Variants of a nanobody against an ABM domain-containing protein

The target was an ABM domain-containing protein from Pseudomonadota.

Target sequence: MYCIIVRTQLKPGNRERFLGAMLDNARASVRDEPGCLVFDVIEDRDTPDCFHLYEIYRDEQALAEHKQTPHYRASREVVTPLIAEQSVIRADVLACNPESR

Starting nanobody sequence: ELQLVESGGGLVQAGGSLTVSCAASGRISLIEYAGWSRQAPGKERELVAGIYSDGSINYADTVKGRFTISRDNAKNTLYLQMNSLKPEDTAMYYCAAFILIGPDTFRQYWGQGTQVTVSG

In silico complex, binder last:
């Protein structure tokens, strides 16, 4: 399984618009993509307007397919202009706990 | 520090074609994501097309089949080829890119915009 952890720093004042679009994307990703196993939207406690997206896919091809979905494209239309910076951790999943994830 | 400069906008007749470009001052291979957005008067800015460093591409439904995004790493330039233009495509076109500034950290930069006007 393939994991990405995306730290997203927003421009000030964009929290609610980002959440509206990103929560829809996250729900649709797990619901409609067999290859999207986890999509958690996490708010940073210390840094205002900062989020972490915790995503697990079956493989890198499933991530590439995710980027072609209508829900991904719809979310990018809303969120891309709101983002100041991003960073991405790319990792292999060695173990899931609980295993049913 | 990297700068983005759009060019190639102008006036074109409906059904015509136009290419806009975005010149980056740094190597374009350091760009995680680059895309074109547009803003018509009185409208919100909307994403038109995007390309990721892995070659993945997306388009807005309103431009699919008519617009093509591409990049030329040798020239550090991003392109948007616009065919079969409609009056509804009239907007200011902005280039944006997420450019590597540290280990796996990308910062978004924008260009100043280039005007595309489709008459007829």
């Amino acid at each position: 399984m393939y994991c990405i952890i995306v730290r997203t720093q927003l421009k000030p004042g964009n929290r609610e618009r980002f959440l509206g679009a990103m929560l829809d994307n996250a729900r649709a990703s797990v619901r409609d993509e067999p290859g999207c196993l986890v999509f958690d939207v996490i708010e940073d406690r210390d840094t205002p307007d900062c989020f972490h997206l915790y995503e697990i896919y079956r493989d890198e091809q499933a991530l590439a397919e995710h980027k072609q979905t209508p829900h991904y494209r719809a979310s990018r239309e809303v969120v891309t202009p709101l983002i100041a910076e991003q960073s991405v951790i790319r990792a292999d999943v060695l173990a899931c706990n609980p295993e049913s994830r | 520090e990297l700068q983005l400069v759009e060019s190639g906008g102008g006036l074109v007749q409906a059904g015509g074609s136009l290419t806009v470009s975005c010149a980056a001052s740094g190597r374009i291979s350091l760009i995680e994501y680059a895309g074109w957005s547009r803003q018509a008067p009185g409208k919100e800015r909307e994403l038109v097309a995007g390309i990721y460093s892995d070659g993945s591409i997306n388009y807005a439904d309103t431009v699919k089949g008519r617009f093509t995004i591409s990049r030329d790493n040798a020239k550090n330039t991003l392109y948007l080829q616009m065919n079969s233009l409609k009056p509804e495509d009239t907007a200011m076109y902005y280039c944006a890119a997420f450019i590597l500034i540290g280990p796996d950290t990308f910062r978004q930069y924008w260009g100043q915009g280039t005007q595309v006007t489709v008459s007829g």

All structures were predicted, and every statement about binding was inferred from them rather than measured.

The first mutant carried Y52D and S56D, replacing an aromatic ring and a small hydroxyl in the nanobody's CDR2 with carboxylates (numbering is sequential along each chain). The starting design, as the current lead, had no reliable pose on the target, so none of its residues had known contacts. Predicted affinity decreased. The mutant could not be placed reliably either, leaving no contacts to explain the loss.

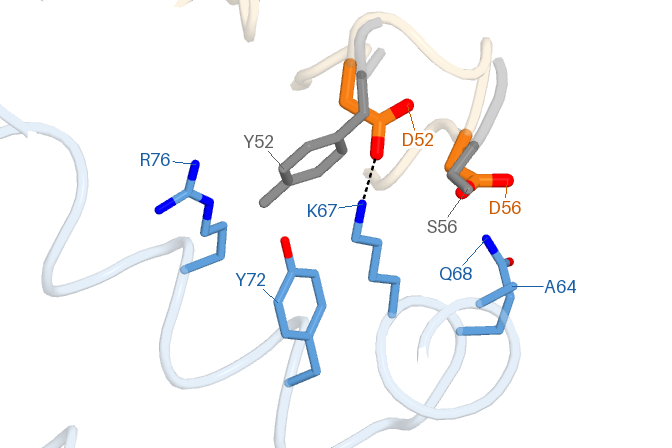
Y52D and S56D near target Lys67, Tyr72 and Arg76, with old side chains in gray, new ones in orange and target residues in blue. Throughout, dashed lines are the polar contacts of just the one model drawn; the text counts only contacts that most of the models share.

In CDR3, F98T and D104F removed an aromatic ring from one position and put one in place of an acid at another. The result was a decrease in predicted affinity. With the binding mode still uncertain, neither new residue could be assigned a partner.

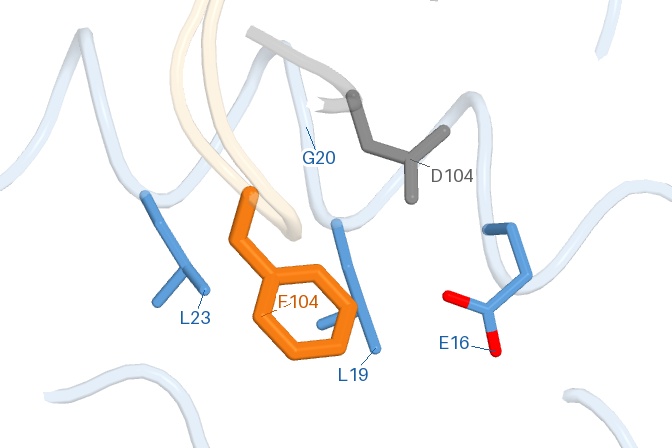
D104F near target Glu16, Leu19 and Leu23, with the old binder laid onto the new pose.

N58L exchanged a CDR2 amide for a hydrophobic side chain of similar size, while R107G stripped a positive side chain from CDR3. Predicted affinity fell below that of the current lead, and no dependable pose emerged to show why.

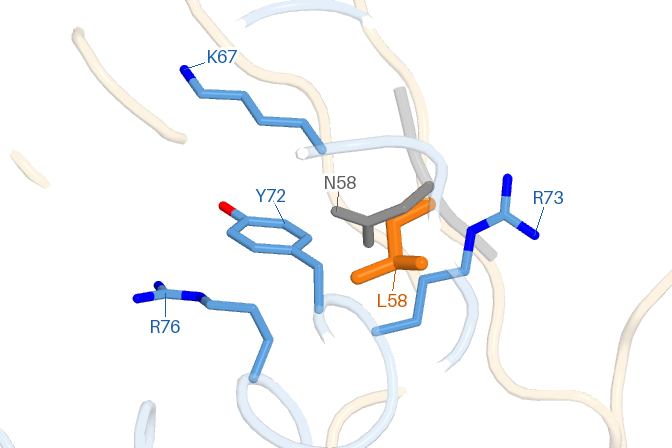
N58L with target Lys67, Tyr72, Arg73 and Arg76.

The next mutant combined F98M, T105D and F106Y in CDR3, swapping a ring for a flexible thioether, adding an acid and giving another ring a hydroxyl. Together they lowered predicted affinity. The complex remained ill defined, and their effects could not be separated.

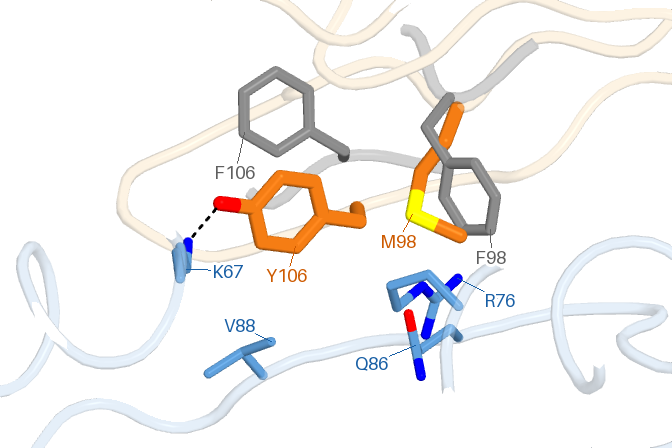
F106Y and F98M near target Arg76, Gln86 and Val88, with the old binder laid onto the new pose.

Y52E and N58E replaced two neutral CDR2 residues with glutamates, which hold a negative charge farther from the backbone than aspartate does. This pair decreased predicted affinity, and the placement was too doubtful to tell whether either acid found a partner.

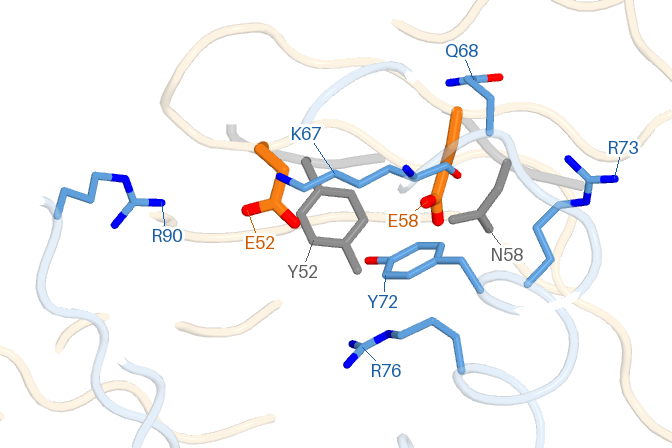
Y52E and N58E with target Lys67, Arg73, Arg76 and Arg90.

F98Y, D104T and Q108W made CDR3 bulkier and less acidic, with an indole in place of the amide of Gln108. Predicted affinity went down. No trustworthy contacts were available to account for it.

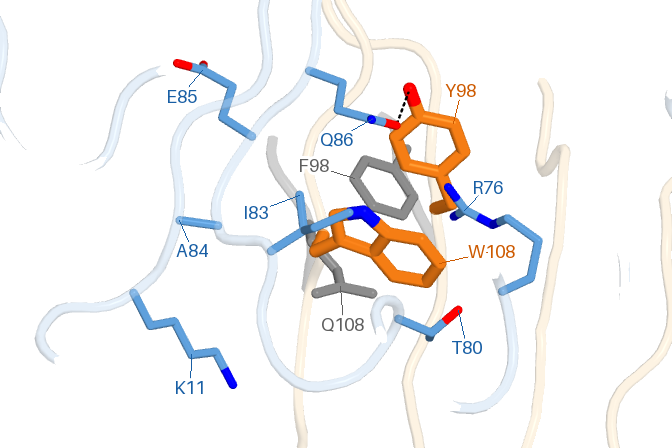
Q108W and F98Y with target Thr80, Ile83, Ala84 and Gln86.

S56E added an acid to CDR2, while D104V removed one from CDR3 and Q108N shortened an amide side chain by one methylene. A decrease in predicted affinity followed, again without a settled binding mode.

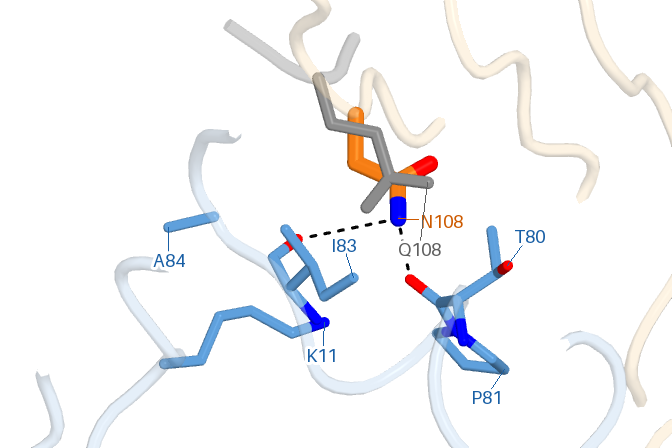
Q108N with target Thr80, Pro81, Ile83 and Ala84.

S56N and F106L left the charge alone, keeping the CDR2 position polar and the CDR3 position hydrophobic. Predicted affinity decreased relative to the current lead, and the uncertain model offered no structural reason.

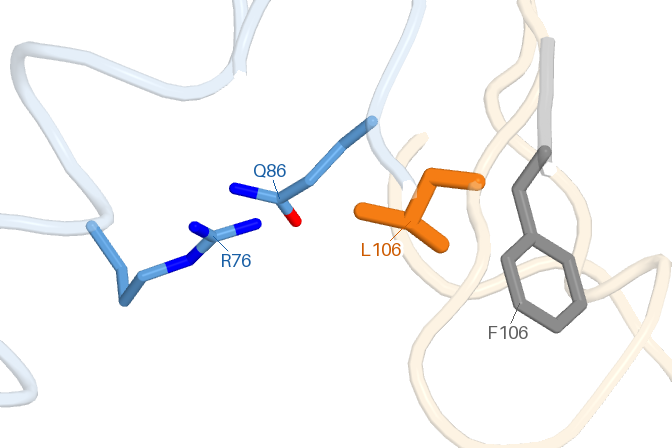
F106L with target Arg76 and Gln86.

Y52N traded the CDR2 tyrosine for a small amide, and R107Y traded the CDR3 arginine for a tyrosine. The mutant lost predicted affinity, and its position on the target stayed unresolved.

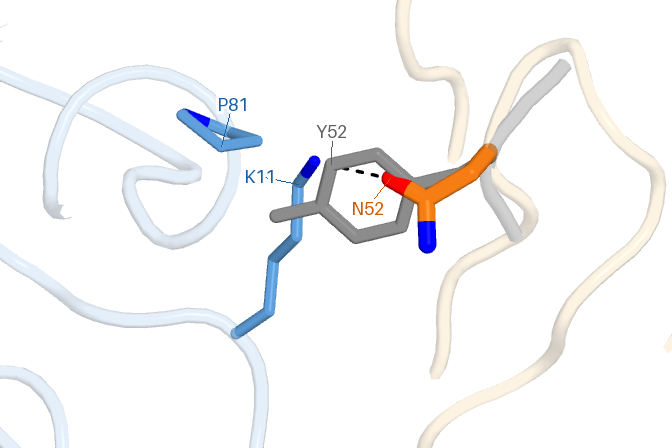
Y52N near target Lys11 and Pro81, with the old binder laid onto the new pose.

E32N in CDR1 and D104G in CDR3 each removed a negative charge, the glycine also giving the backbone more freedom. Predicted affinity declined, with no credible pose to interpret. The starting design remained the current lead.

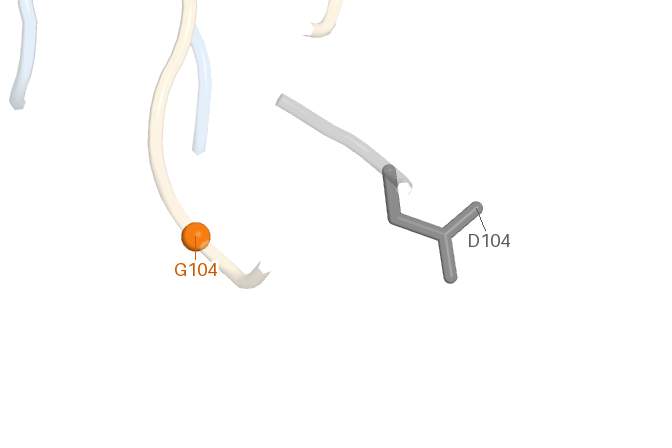
D104G with the old binder laid onto the new pose and no target residue close enough to be drawn.

N58E and D104G added an acid to CDR2 and took one from CDR3, at positions whose original partners were unknown. Predicted affinity increased greatly, and this mutant became the current lead. It had a defined pose, in which binder Glu58 formed a salt bridge with Arg76 on a target helix and binder Gly104 lay lightly against Gln86, Ser87 and Val88 on a target strand. The new charge pair plausibly anchored CDR2, while glycine may have eased the approach of CDR3 to the strand. Neither change could take the credit alone, since each had appeared with a different companion in a mutant of lower predicted affinity.

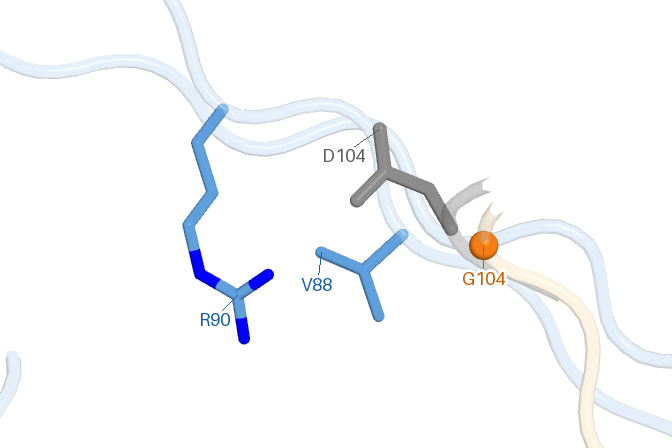
D104G with target Val88 and Arg90.

On this background came Y52E, F98W and T105N. Binder Tyr52 had hydrogen-bonded to target Arg76, Phe98 had rested against target Ile83, and Thr105 had only grazed target Glu85, Gln86 and Ser87. Predicted affinity decreased sharply, and the pose was no longer reliable. Tryptophan may have been too large for the space beside target Ile83, or the tyrosine's hydrogen bond may have been missed, but the mutant could not distinguish these causes.

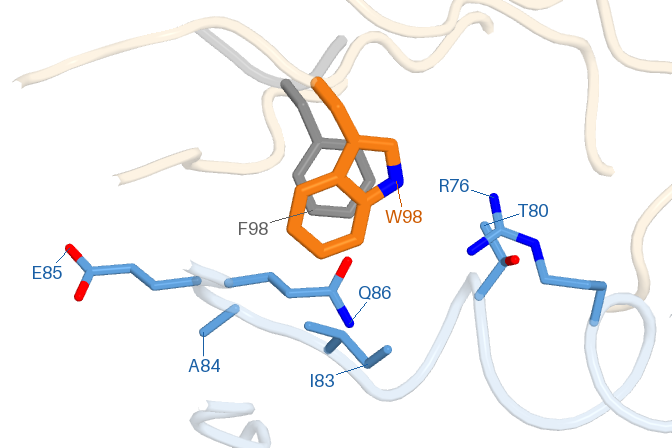
F98W with target Thr80, Ile83 and Gln86.

E58N, F98W and G104N altered the binder residues that had, respectively, paired with target Arg76, packed against target Ile83 and brushed the target strand. There was a large decrease in predicted affinity, and the defined binding mode disappeared. Neutral asparagine could not have kept the salt bridge, a likely cost, although the larger ring and the loss of glycine's flexibility may also have contributed.

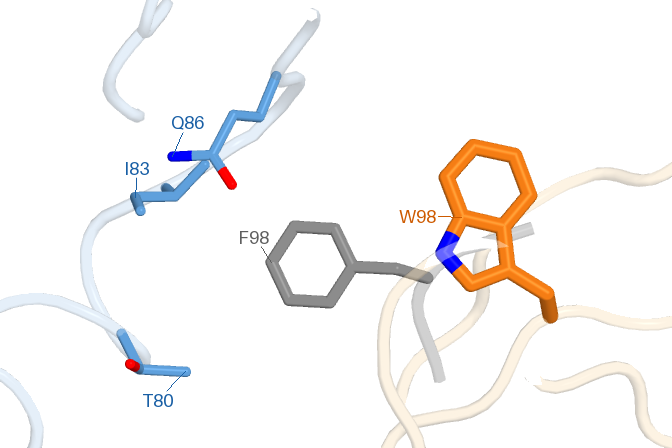
F98W near target Thr80, Ile83 and Gln86, with the mutant laid onto the earlier design's pose.

Another mutant carried E58K, R107H and Q108A. In the current lead, Glu58 had paired with target Arg76, and Arg107 had lain against target Glu85 in a salt bridge. Binder Gln108 had hydrogen-bonded through its side chain to the backbone of target Thr80 and Ile83, and through its main chain to that of target Ala84. Predicted affinity dropped steeply.

The nanobody shifted, and its Lys58 paired with target Glu77. Binder His107 made only slight contact with target Ala84 and Glu85, while Ala108 packed against target Ala84 and kept the main-chain bond but lost the side-chain bonds. Framework Leu47 lost its packing against target Arg76 and its backbone bond to target Glu77. In exchange, binder Tyr33 and Phe98 settled against target Thr80, binder Arg45 gained a backbone hydrogen bond with target Arg17, and binder Glu46 moved away from the like charge of target Glu77. These gains apparently did not repay the loss of the original polar network.

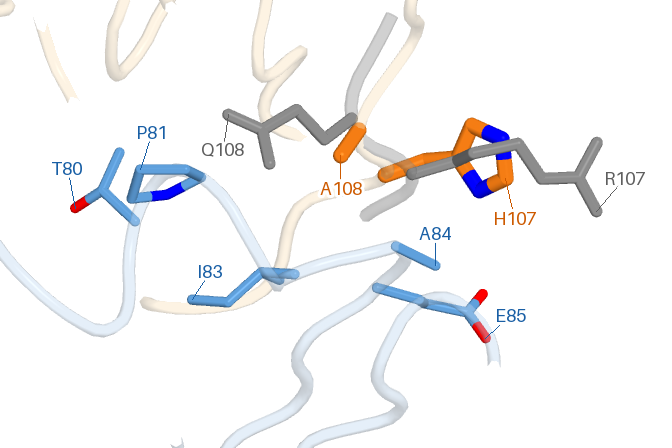
Q108A and R107H with target Thr80, Ile83, Ala84 and Glu85.

Y33K, Y52Q and G104H changed one residue in each CDR. Binder Tyr33 had just reached target Arg76 and Thr80, Tyr52 had hydrogen-bonded to target Arg76, and Gly104 had skimmed the target strand. Predicted affinity increased, and all three changes passed into the current lead.

Binder His104 made a backbone-to-backbone hydrogen bond with target Val88, and Gln52 bonded to target Tyr72. Binder Lys33 bonded to target Gln86 but sat close to the like charge of target Arg76. Among unchanged residues, Thr105 gained a hydrogen bond to target Ser87 and Phe98 gained packing against target Thr80. Closer pairing of CDR3 with the target strand was a plausible source of the increase, though no single change was isolated.

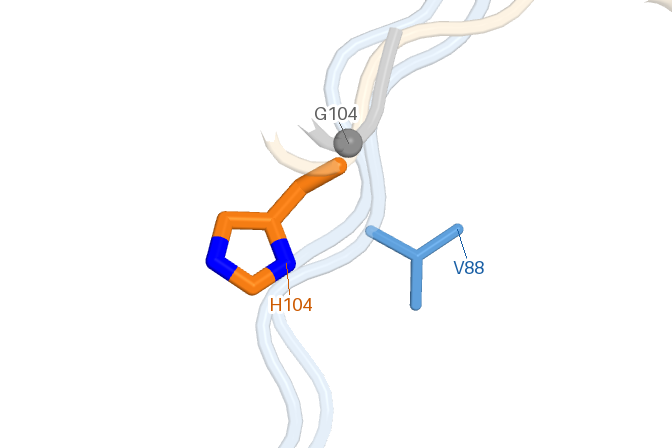
G104H with target Val88.

T105K and R107D rearranged the charges of CDR3, where Thr105 had bonded to target Ser87 and Arg107 had packed and paired with target Glu85. The changes greatly decreased predicted affinity and left no dependable pose. Aspartate would have faced target Glu85 with a like charge, probably turning attraction into repulsion, and the lost threonine hydroxyl may have added to the cost.

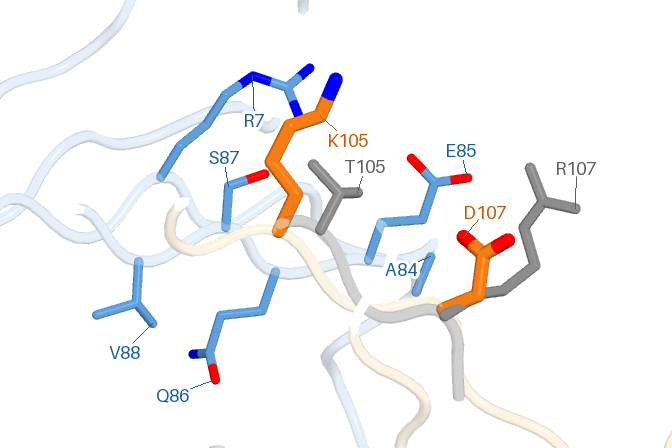
T105K and R107D near target Arg7, Glu85 and Ser87, with the mutant laid onto the earlier design's pose.

D54N in CDR2 was combined with F106R and R107Y in CDR3. Binder Asp54 had made marginal contact with target Lys67, Phe106 had shared a backbone hydrogen bond with target Gln86, and Arg107 had held the salt bridge to target Glu85. Predicted affinity fell far below that of the current lead, and the nanobody could no longer be placed with confidence. Loss of the salt bridge was a likely contributor, and an arginine one position earlier did not rescue the mutant.

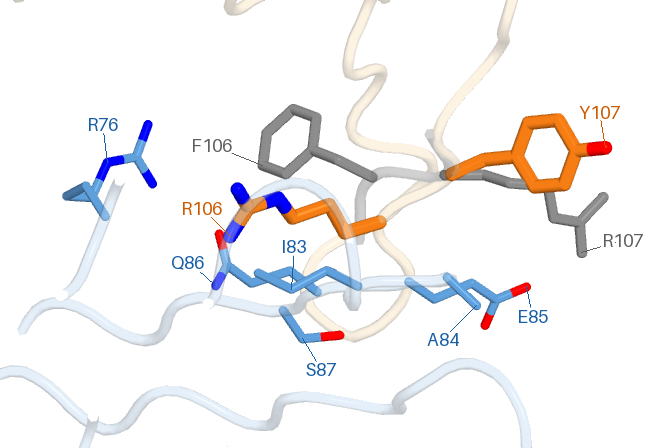
R107Y and F106R near target Arg76, Glu85 and Gln86, with the mutant laid onto the earlier design's pose.

K33Y restored the CDR1 tyrosine, and F106T put a small, branched residue in CDR3. Binder Lys33 had bonded to target Gln86 while lying near target Arg76, and Phe106 had bonded to target Gln86 through the backbone. An increase in predicted affinity made this mutant the current lead. Binder Tyr33 touched target Arg76 and Thr80 only lightly, and Thr106 kept the backbone bond. Relief of the repulsion from target Arg76 may have helped, as may threonine's preference for extended strands, but the two changes were not examined separately.

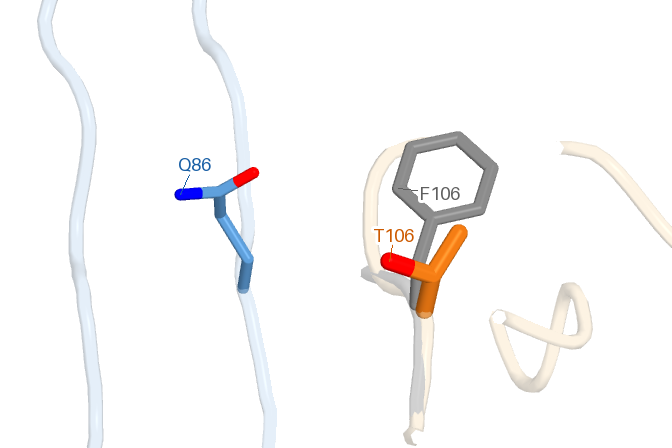
F106T with target Gln86.

This last mutant was the best design overall. It differed from the start by Y52Q, N58E, D104H and F106T, and had a confidently modelled interface and far higher predicted affinity.

Final nanobody sequence: ELQLVESGGGLVQAGGSLTVSCAASGRISLIEYAGWSRQAPGKERELVAGIQSDGSIEYADTVKGRFTISRDNAKNTLYLQMNSLKPEDTAMYYCAAFILIGPHTTRQYWGQGTQVTVSG

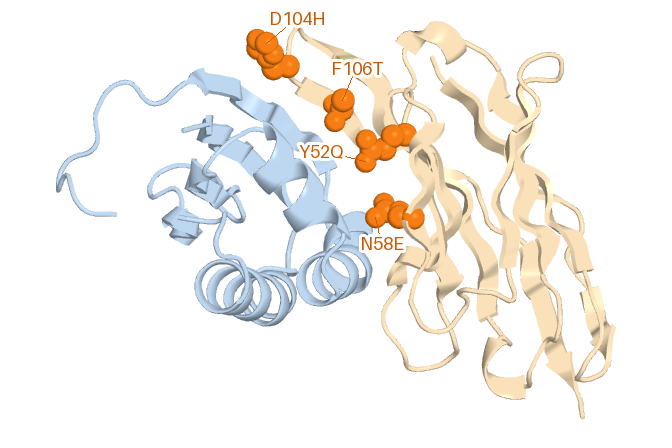
The whole final complex, with the target in pale blue, the binder in pale orange and the side chains that differ from the start as orange spheres.

The predictions favored a binder whose CDR3 ran along the target strand, with the backbones of His104, Thr106 and Gln108 bonded to those of target Val88, Gln86 and Ala84. Since these were main-chain bonds, the side-chain needs at binder positions 104 and 106 were less clear, although histidine and threonine featured in the best combination. Around this pairing, the favored binder side chains were a small hydroxyl at 105 for target Ser87, arginine at 107 for target Glu85, glutamine at 108 for the backbone of target Thr80 and Ile83, and phenylalanine at 98 to pack against those same two residues.

On the helical part of the site, the predictions favored glutamate at binder position 58 for target Arg76 and a neutral hydrogen-bonding residue of sufficient reach, glutamine or tyrosine, at 52. The unvaried framework supplied much of the remaining interface. Its Leu47 lay against target Arg76, Glu77, Thr80 and Pro81, its Arg45 and Trp110 against target Pro81, and its Ala60 against target Glu77, while its Glu44 and Asp61 formed salt bridges with target Arg17 and Arg73. Binder Arg45, Glu46 and Lys64 remained near the like charges of target Lys11, Glu77 and Arg73, at an untested cost.

The predictions disfavored mutants that replaced binder Phe98, Thr105, Arg107 or Gln108, removed or reversed the charge of Glu58, or put an acid at position 52, and a positive charge at 33 may also be best avoided. Because every mutant carried several changes, these preferences were firmer for the combinations than for any single residue.